Researcher: The surface this antibody Fv covers is a helical, acid-rich face, with adjoining loops, of an SDR family NAD(P)-dependent oxidoreductase from Bacillales.

The target sequence, possibly just one domain, is: MNTQQKVWFITGCSTGFGRELAEKVIESGYKVVASARKLEAIQDLKELNEENVITVALDVTEKDQVQAAVDKAVKEFGRIDVLVNNAGIGYFGAVEE

The starting Fv is: VH: EVQLVESGGGLVQPGGSLRLSCAASGLTISDHHMSWVRQAPGKGLEWVSVFSDDGNTNNADSVKGRFTISRDNSKNTLYLQMNSLRAEDTAVYYCARKNGSNIFGVWGQGTTVTVSS VL: DIQMTQSPSSLSASVGDRVTITCRASQSIDTKLNWYQQKPGKAPKLLIYAASQLRSGVPSRFSGSGSGTDFTLTISSLQPEDFAIYYCQESSSPGFAVTFGPGTKVDIK

Co-folded model of the target and the binder:
């Protein structure tokens, strides 16, 4: 389902805005890479739809972790279309569809 | 493995009180919205109460003022204190984890409360 | 307050039949409608969220459709293990309040 299904990458998904956004994106049928400092806090997001959701542990201040998370997202879903930095600094620019 | 296990049900007279417990394993309840949902014999499901992940609570009108939801994070346990019980409160009470969009993804097996003279 | 109805209240069908259950909300709830299956003596189990999204692990013979006030759960080819009561549930009410439909019992002939 690659031509109509956008891939979102959202940081800071354990609580607040990032969590609410991740839930809405999943409910809309998009693919999501949801990140938080602790995987335990966001594993329930994957339980709804394991095909469309991957979860990653990510401290956005750690460059190696940011790169590893992006690499995992591209490996699993092939692209990133929307990048939402809810957790802090250091986003890459917009990803073309 | 995520599990929710309810306990504390039983037989009680009208006007009495009971405290239900829901012990969670495989999840940290303070990270999630937790809810009680009940089912009267032969009837459908009825939402009862919620403890949101930010600490706020809400009760259904049918139990407002009589039931109090609470949690003990150190024991990873959700509670329902039920006071002034009535015959219509007779039901199986389920503990459930839900998300911010009210999708109930994990349910316990339930505990039975019978209110009878 | 949002009132939910379901139709039919019960049905009997043979293995392999296509089964359709409807749910109606008293006001528009967009696609904020979930479906649950409950087998005798067991807790409910989430099948479909957001009107049409299939939960992981649910067989593809289950599908959901609709928006606004009218919603449908379809089982494309009924199996013996599908004997259960099916509930819809709106998720549009404020304050985390929800309303479940009254349920539809599906019996296998």
């Amino acid at each position: 389902m690659n031509t109509q299904q956008k891939v979102w990458f959202i940081t800071g998904c354990s609580t607040g805005f990032g969590r609410e956004l991740a839930e809405k994106v999943i409910e809309s049928g998009y693919k999501v890479v949801a990140s938080a400092r602790k995987l335990e806090a966001i594993q329930d997001l994957k339980e709804l739809n394991e095909e469309n959701v991957i979860t990653v542990a990510l401290d956005v201040t750690e460059k190696d972790q940011v790169q590893a998370a992006v690499d995992k997202a591209v490996k699993e879903f092939g692209r990133i279309d929307v990048l939402v930095n809810n957790a802090g600094i250091g986003y890459f620019g917009a990803v073309e569809e | 493995e995520v599990q929710l296990v309810e306990s504390g049900g039983g037989l009680v007279q009208p006007g009495g009180s009971l405290r239900l417990s829901c012990a969670a394993s495989g999840l940290t309840i303070s990270d999630h919205h937790m809810s009680w949902v009940r089912q009267a014999p032969g009837k459908g499901l009825e939402w009862v109460s919620v403890f949101s992940d930010d600490g706020n609570t809400n009760n259904a009108d049918s139990v407002k003022g009589r039931f109090t939801i609470s949690r003990d994070n150190s024991k990873n346990t959700l509670y329902l204190q039920m006071n002034s019980l009535r015959a219509e409160d007779t039901a199986v009470y389920y503990c459930a984890r839900k998300n911010g969009s009210n999708i109930f993804g994990v349910w316990g097996q339930g505990t039975t409360v019978t209110v009878s003279s | 307050d949002i009132q939910m109805t379901q139709s039919p209240s019960s049905l009997s069908a043979s293995v392999g039949d296509r089964v359709t259950i409807t749910c109606r909300a008293s006001q528009s709830i967009d696609t904020k409608l979930n479906w649950y299956q409950q087998k005798p003596g067991k807790a409910p189990k989430l099948l479909i969220y957001a009107a049409s999204q299939l939960r992981s692990g649910v067989p593809s013979r289950f599908s959901g459709s609709g928006s606004g006030t009218d919603f449908t759960l379809t089982i494309s080819s009924l199996q013996p293990e599908d004997f259960a009561i099916y509930y819809c549930q709106e998720s549009s009410s404020p304050g985390f309040a929800v309303t479940f439909g009254p349920g539809t019992k599906v019996d296998i002939k």

Modeller: The structures and all changes in binding here come from computation, not measurement. Numbering is sequential along each chain; H: and L: mark heavy and light residues, and target residues have no prefix. Each trial mutates the best design so far, the parent.

Researcher: The first trial pairs H:T28F with L:Y49E. H:T28 in CDR-H1 grazes E40, while the framework residue L:Y49 lies against I26, E27 and L48 and hydrogen-bonds to N49. What happens?

Modeller: Predicted binding is greatly reduced, and the complex has no reliable pose. Glutamate would put negative charge beside E27 and strip the cover from I26 and L48. That is a plausible cause, though H:T28F could contribute.

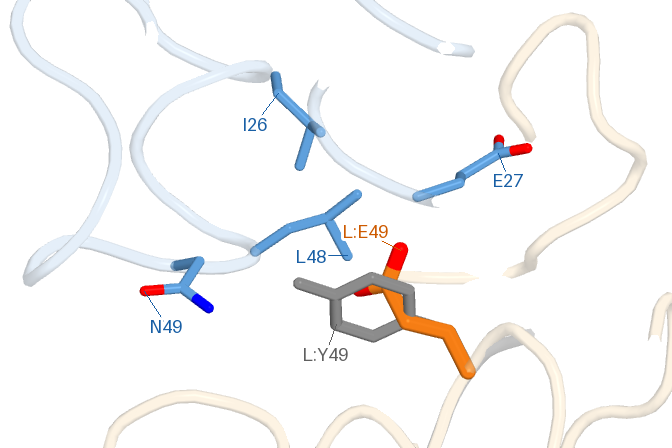
L:Y49E, laid onto the parent's pose near I26, E27, L48 and N49, with the old side chain gray, the new one orange and target residues blue. The close-ups each come from a single predicted structure, whose polar contacts are dashed; some don't hold up in repeat predictions, and the text doesn't count them.

Researcher: What about L:L54Q? This CDR-L2 leucine only brushes L48 and N49.

Modeller: Predicted binding is essentially unchanged, so the parent stays. Glutamine is just as peripheral, which probably explains why the added polarity matters little.

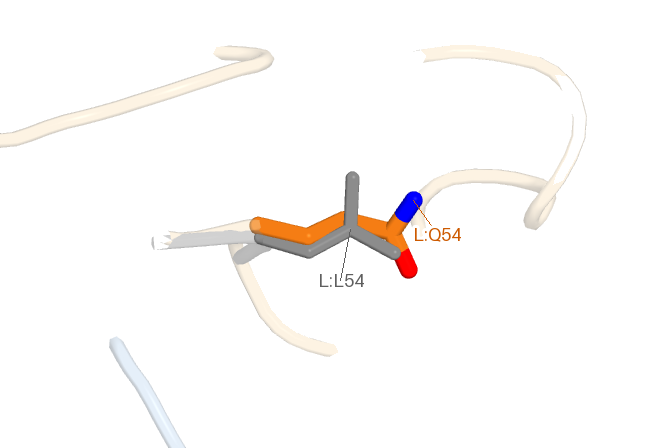
L:L54Q, with no target residue near enough to draw.

Researcher: Next are H:D31T and H:S101N. H:D31 sits near the like charge of E40, and H:S101 in CDR-H3 hydrogen-bonds to K24 and E27.

Modeller: The pair is dropped, with predicted binding reduced. Threonine just reaches R19, while asparagine keeps the serine's hydrogen bonds and leans on E27. Those contacts don't explain the loss.

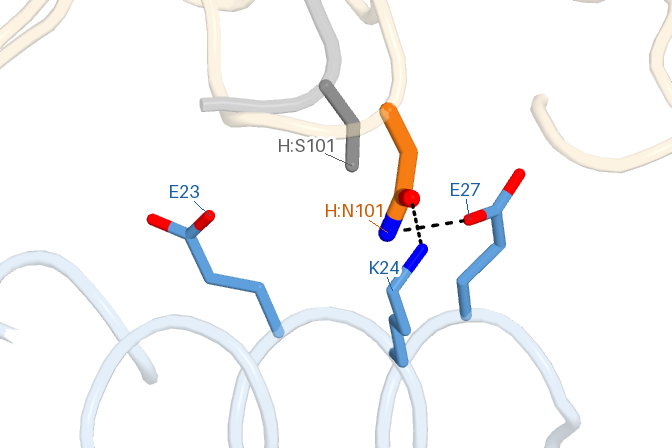
H:S101N with E23, K24 and E27.

Researcher: And L:Y49F with L:A50E? The tyrosine spans I26, E27, L48 and N49, and L:A50 rests against E27.

Modeller: Predicted binding is sharply reduced, with no dependable pose. Phenylalanine keeps the ring but lacks the hydroxyl, and glutamate brings bulk and like charge toward E27. Either could be responsible.

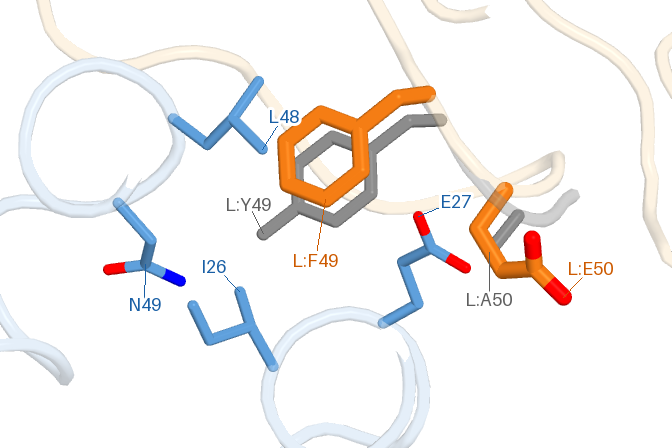
L:Y49F and L:A50E with I26, E27, L48 and N49.

Researcher: How does H:T28K fare, where threonine grazes E40?

Modeller: It leaves predicted binding about the same and isn't kept. Lysine makes no lasting target contact. A nearby acid evidently doesn't guarantee a salt bridge, perhaps because this flexible side chain stays in solvent.

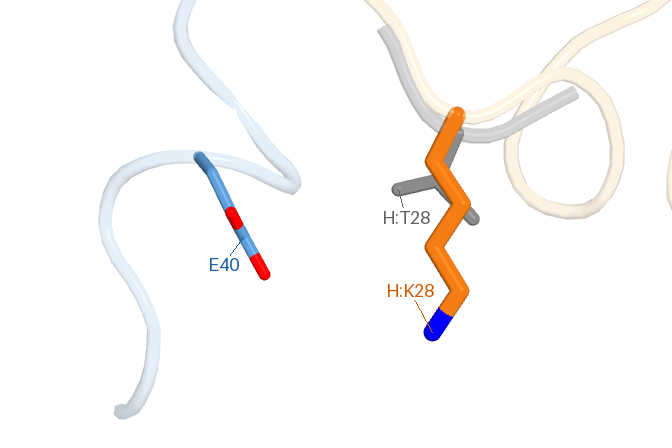
H:T28K with E40.

Researcher: H:N99 in CDR-H3 lies against E23. What does H:N99S do?

Modeller: Predicted binding is reduced. The shorter serine hardly reaches E23, and H:I103 loses its contact with L48. Asparagine may therefore help position the loop in this parent, which stays.

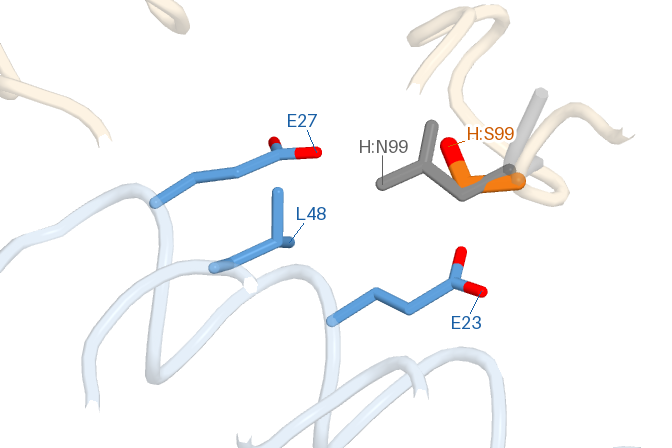
H:N99S with E23, E27 and L48.

Researcher: Then H:V106L, at a CDR-H3 valine that skims E47?

Modeller: Predicted binding is improved, and this becomes the parent. Leucine has no stable target contact itself. Across the interface, L:S56 settles against N49 and loses its hydrogen bond to the E50 backbone. The gain may be indirect, through loop shape or chain pairing, but the contacts don't establish that.

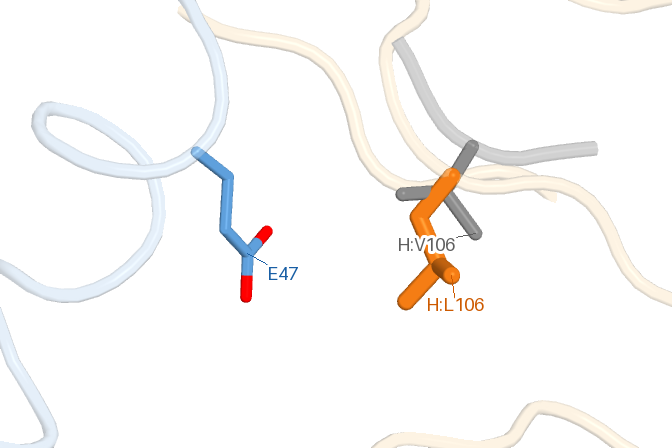
H:V106L with E47.

Researcher: What about L:Y49G alone, at the tyrosine that meets I26, E27, L48 and N49?

Modeller: Predicted binding is heavily reduced, and no convincing pose emerges. Glycine removes both the ring and the hydroxyl. This single mutation suggests that the tyrosine anchors the interface, consistent with both earlier trials that replace it.

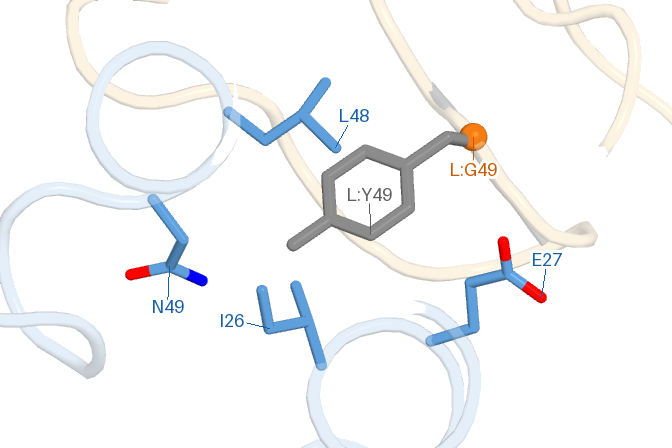
L:Y49G, laid onto the parent's pose, with I26, E27, L48 and N49.

Researcher: L:R55 in CDR-L2 rests on L48. How does L:R55L do?

Modeller: Here too, predicted binding is greatly reduced. Leucine still meets L48, but L:Y49 loses I26 and its hydrogen bond to N49, and H:D31 loses a salt bridge it makes with K38 in this parent. New hydrogen bonds from H:N99 to E27, L:Y49 to the L48 backbone and L:S56 to the E50 backbone don't compensate. Arginine may hold its neighbours in place, and its charge may suit this acidic face.

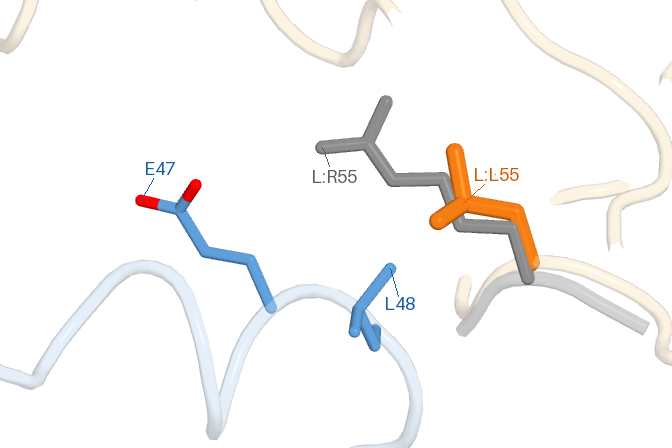
L:R55L with E47 and L48.

Researcher: Now L:L54H with L:S56A. L:L54 brushes L48 and N49; L:S56 touches N49 and E50 and makes a backbone-to-backbone hydrogen bond with L48.

Modeller: Predicted binding is much reduced. Both new residues keep those contacts, although H:H32 parts from D44. Losing the serine hydroxyl or adding a ring might disturb CDR-L2, but the local contacts offer no clear explanation.

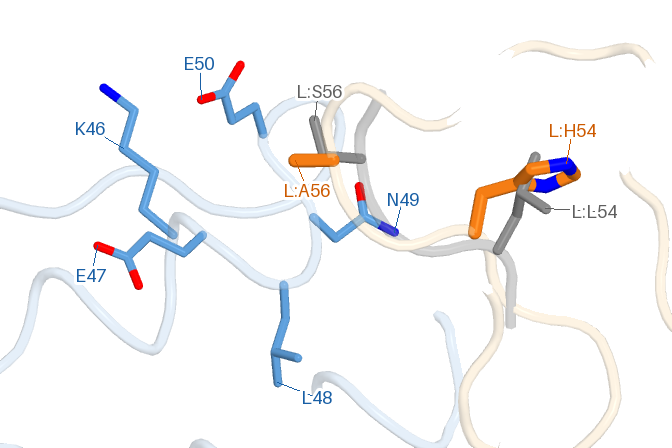
L:S56A and L:L54H with K46, E47, L48, N49 and E50.

Researcher: What of H:L27F with H:I103G? In this parent, the H:L27 backbone hydrogen-bonds to E40, and H:I103 lies against E27.

Modeller: With these, predicted binding is strongly reduced and the pose is unreliable. Glycine removes a hydrophobic side chain and could loosen CDR-H3, while phenylalanine could distort CDR-H1. The trial can't separate the two.

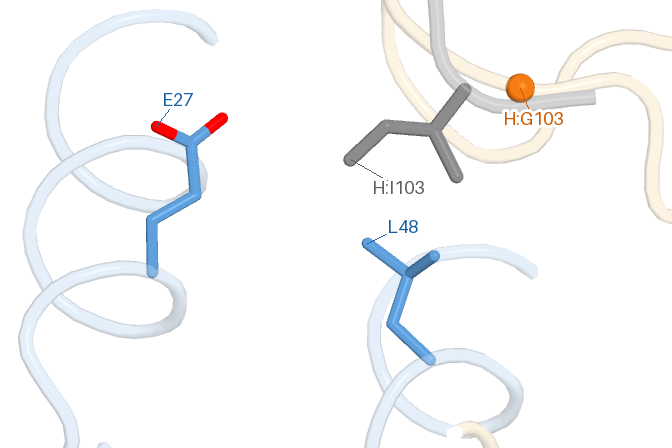
H:I103G with E27 and L48.

Researcher: Take H:D31Y with H:H32F. H:D31 bridges to K38 and touches A41, and H:H32 sits against D44.

Modeller: Predicted binding is improved, and both are carried forward. Tyrosine covers E40 and A41, and phenylalanine covers A41 and D44. L:S56 regains its bond to the E50 backbone but leaves N49, and H:R97 leaves D44. The rings probably bury the helix surface around the small A41 well enough to outweigh the lost salt bridge, though the credit belongs to the pair.

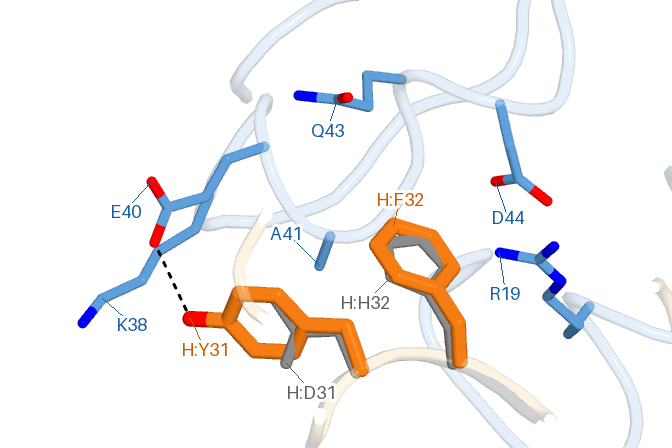
H:H32F and H:D31Y with R19, K38, E40, A41, Q43 and D44.

Researcher: And H:R97H with H:G105K in CDR-H3? H:R97 forms a salt bridge with E47, while H:G105 has no regular target contact.

Modeller: Predicted binding is severely reduced, without a trustworthy pose. Histidine is shorter and mostly neutral, so it would probably lose the bridge. Lysine could also crowd the loop base where glycine fits.

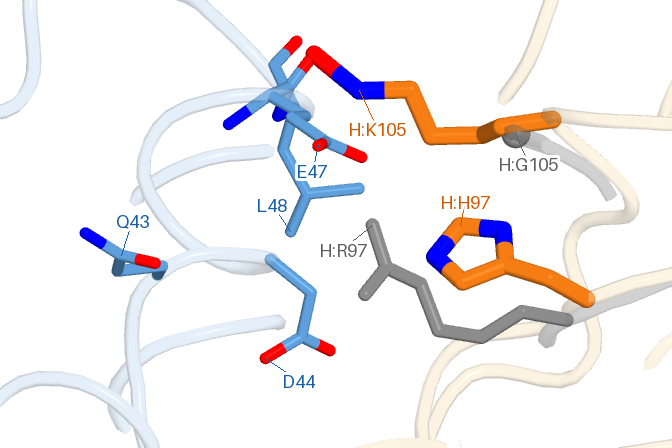
H:G105K and H:R97H with Q43, D44, E47 and L48.

Researcher: Next, H:S101L with L:T31P. The serine now hydrogen-bonds to E27, and L:T31 in CDR-L1 has no persistent target contact.

Modeller: This pair becomes the parent, with predicted binding improved. Leucine lies across E23 and E27, and proline meets E27. L:K32 gains a salt bridge to E27, though it also approaches the like charge of K24. H:N99 leaves E23, and H:I103 and L:Y49 leave E27. A reasonable inference is that nonpolar side chains cover the glutamates' carbon stems while lysine pairs with the charge of E27. Neither mutation is tested alone.

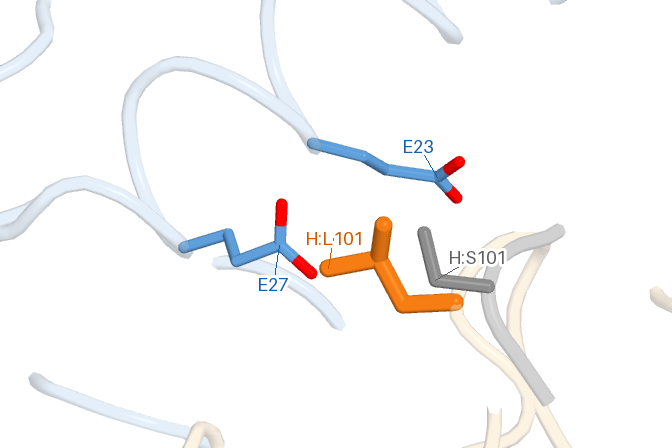
H:S101L with E23 and E27.

Researcher: What about H:L101Y with L:L54W? H:L101 spans E23 and E27, and L:L54 still just brushes L48 and N49.

Modeller: Predicted binding is greatly reduced. Tyrosine makes only glancing contact with E23, and L:P31 loses E27. Tryptophan stays peripheral, while L:R55 gains a hydrogen bond to the E47 backbone. Tyrosine may be too bulky for this spot, but the tryptophan can't be cleared.

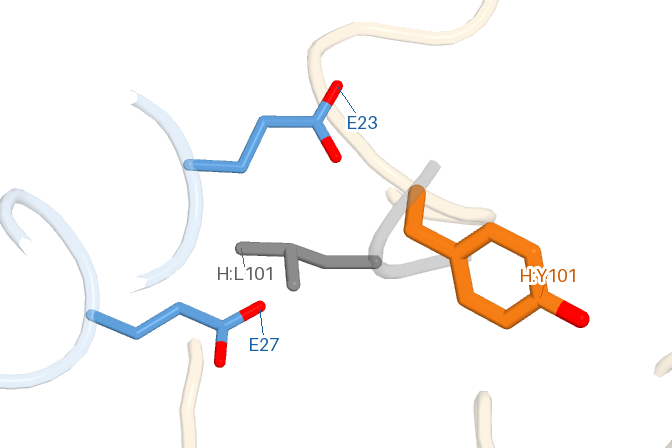
H:L101Y with E23 and E27.

Researcher: And H:L101V with L:S56K? The leucine covers E23 and E27; the serine touches E50 and hydrogen-bonds to the backbones of L48 and E50.

Modeller: The result is far reduced predicted binding. Valine still meets both glutamates. Lysine keeps the L48 bond and the E50 contact, trading the bond to the E50 backbone for a salt bridge. Meanwhile, H:N99 shifts to D44 and L48, and H:G100 loses its backbone hydrogen bond to E23. CDR-H3 seems to rearrange, possibly because of the branched valine, although either mutation could cause the loss.

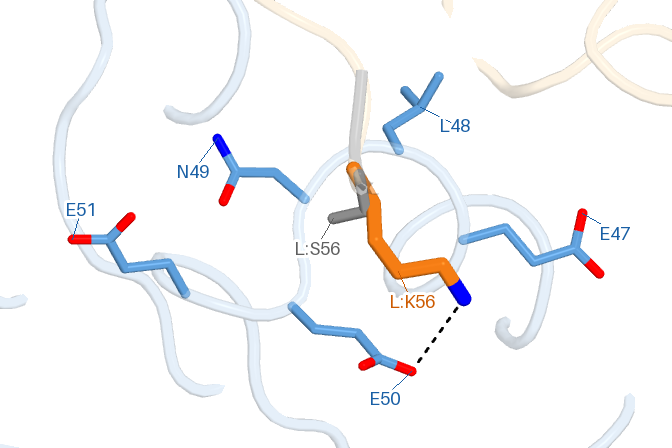
L:S56K with E47, L48, N49, E50 and E51.

Researcher: Which design is best overall?

Modeller: The one carrying H:D31Y, H:H32F, H:S101L, H:V106L and L:T31P. Its predicted binding is greatly improved over the start, and its interface is modelled with confidence.

Its sequence is: VH: EVQLVESGGGLVQPGGSLRLSCAASGLTISYFHMSWVRQAPGKGLEWVSVFSDDGNTNNADSVKGRFTISRDNSKNTLYLQMNSLRAEDTAVYYCARKNGLNIFGLWGQGTTVTVSS VL: DIQMTQSPSSLSASVGDRVTITCRASQSIDPKLNWYQQKPGKAPKLLIYAASQLRSGVPSRFSGSGSGTDFTLTISSLQPEDFAIYYCQESSSPGFAVTFGPGTKVDIK

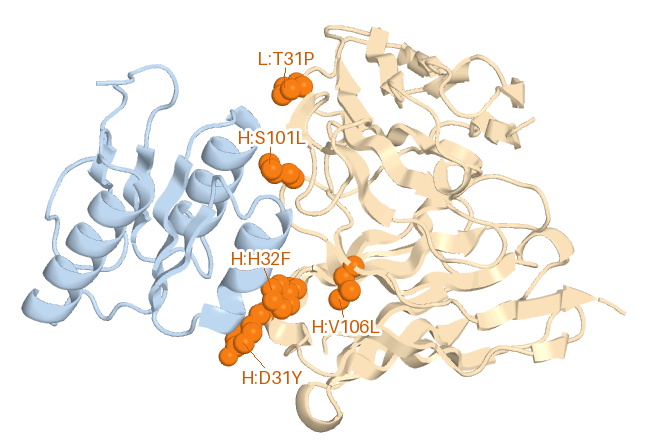
The whole final complex, with the target pale blue, the binder pale orange and side chains that differ from the start as orange spheres.

Researcher: So what does this target want from a binder?

Modeller: The predictions favor tyrosine at L:49, covering I26 and L48 and hydrogen-bonding to N49, with arginine at L:55 and H:I103 also against L48. They favor keeping a small serine at L:56 beside the L48 and E50 backbones, and arginine at H:97 for E47, though the evidence for these two comes from paired mutations.

Around A41, they favor aromatic rings at H:31 and H:32. Around E23 and E27, they favor leucine at H:101 together with proline at L:31, supported by L:K32, a small L:A50 and the H:G100 backbone. Leucine is also preferred at H:106, apparently indirectly.

They argue against removing the L:Y49 ring, putting leucine at L:55 or shortening H:N99, and, less certainly, against acids facing E27 or resizing H:L101. Adding lysines simply because the surface is acidic brings no predicted gain in these trials.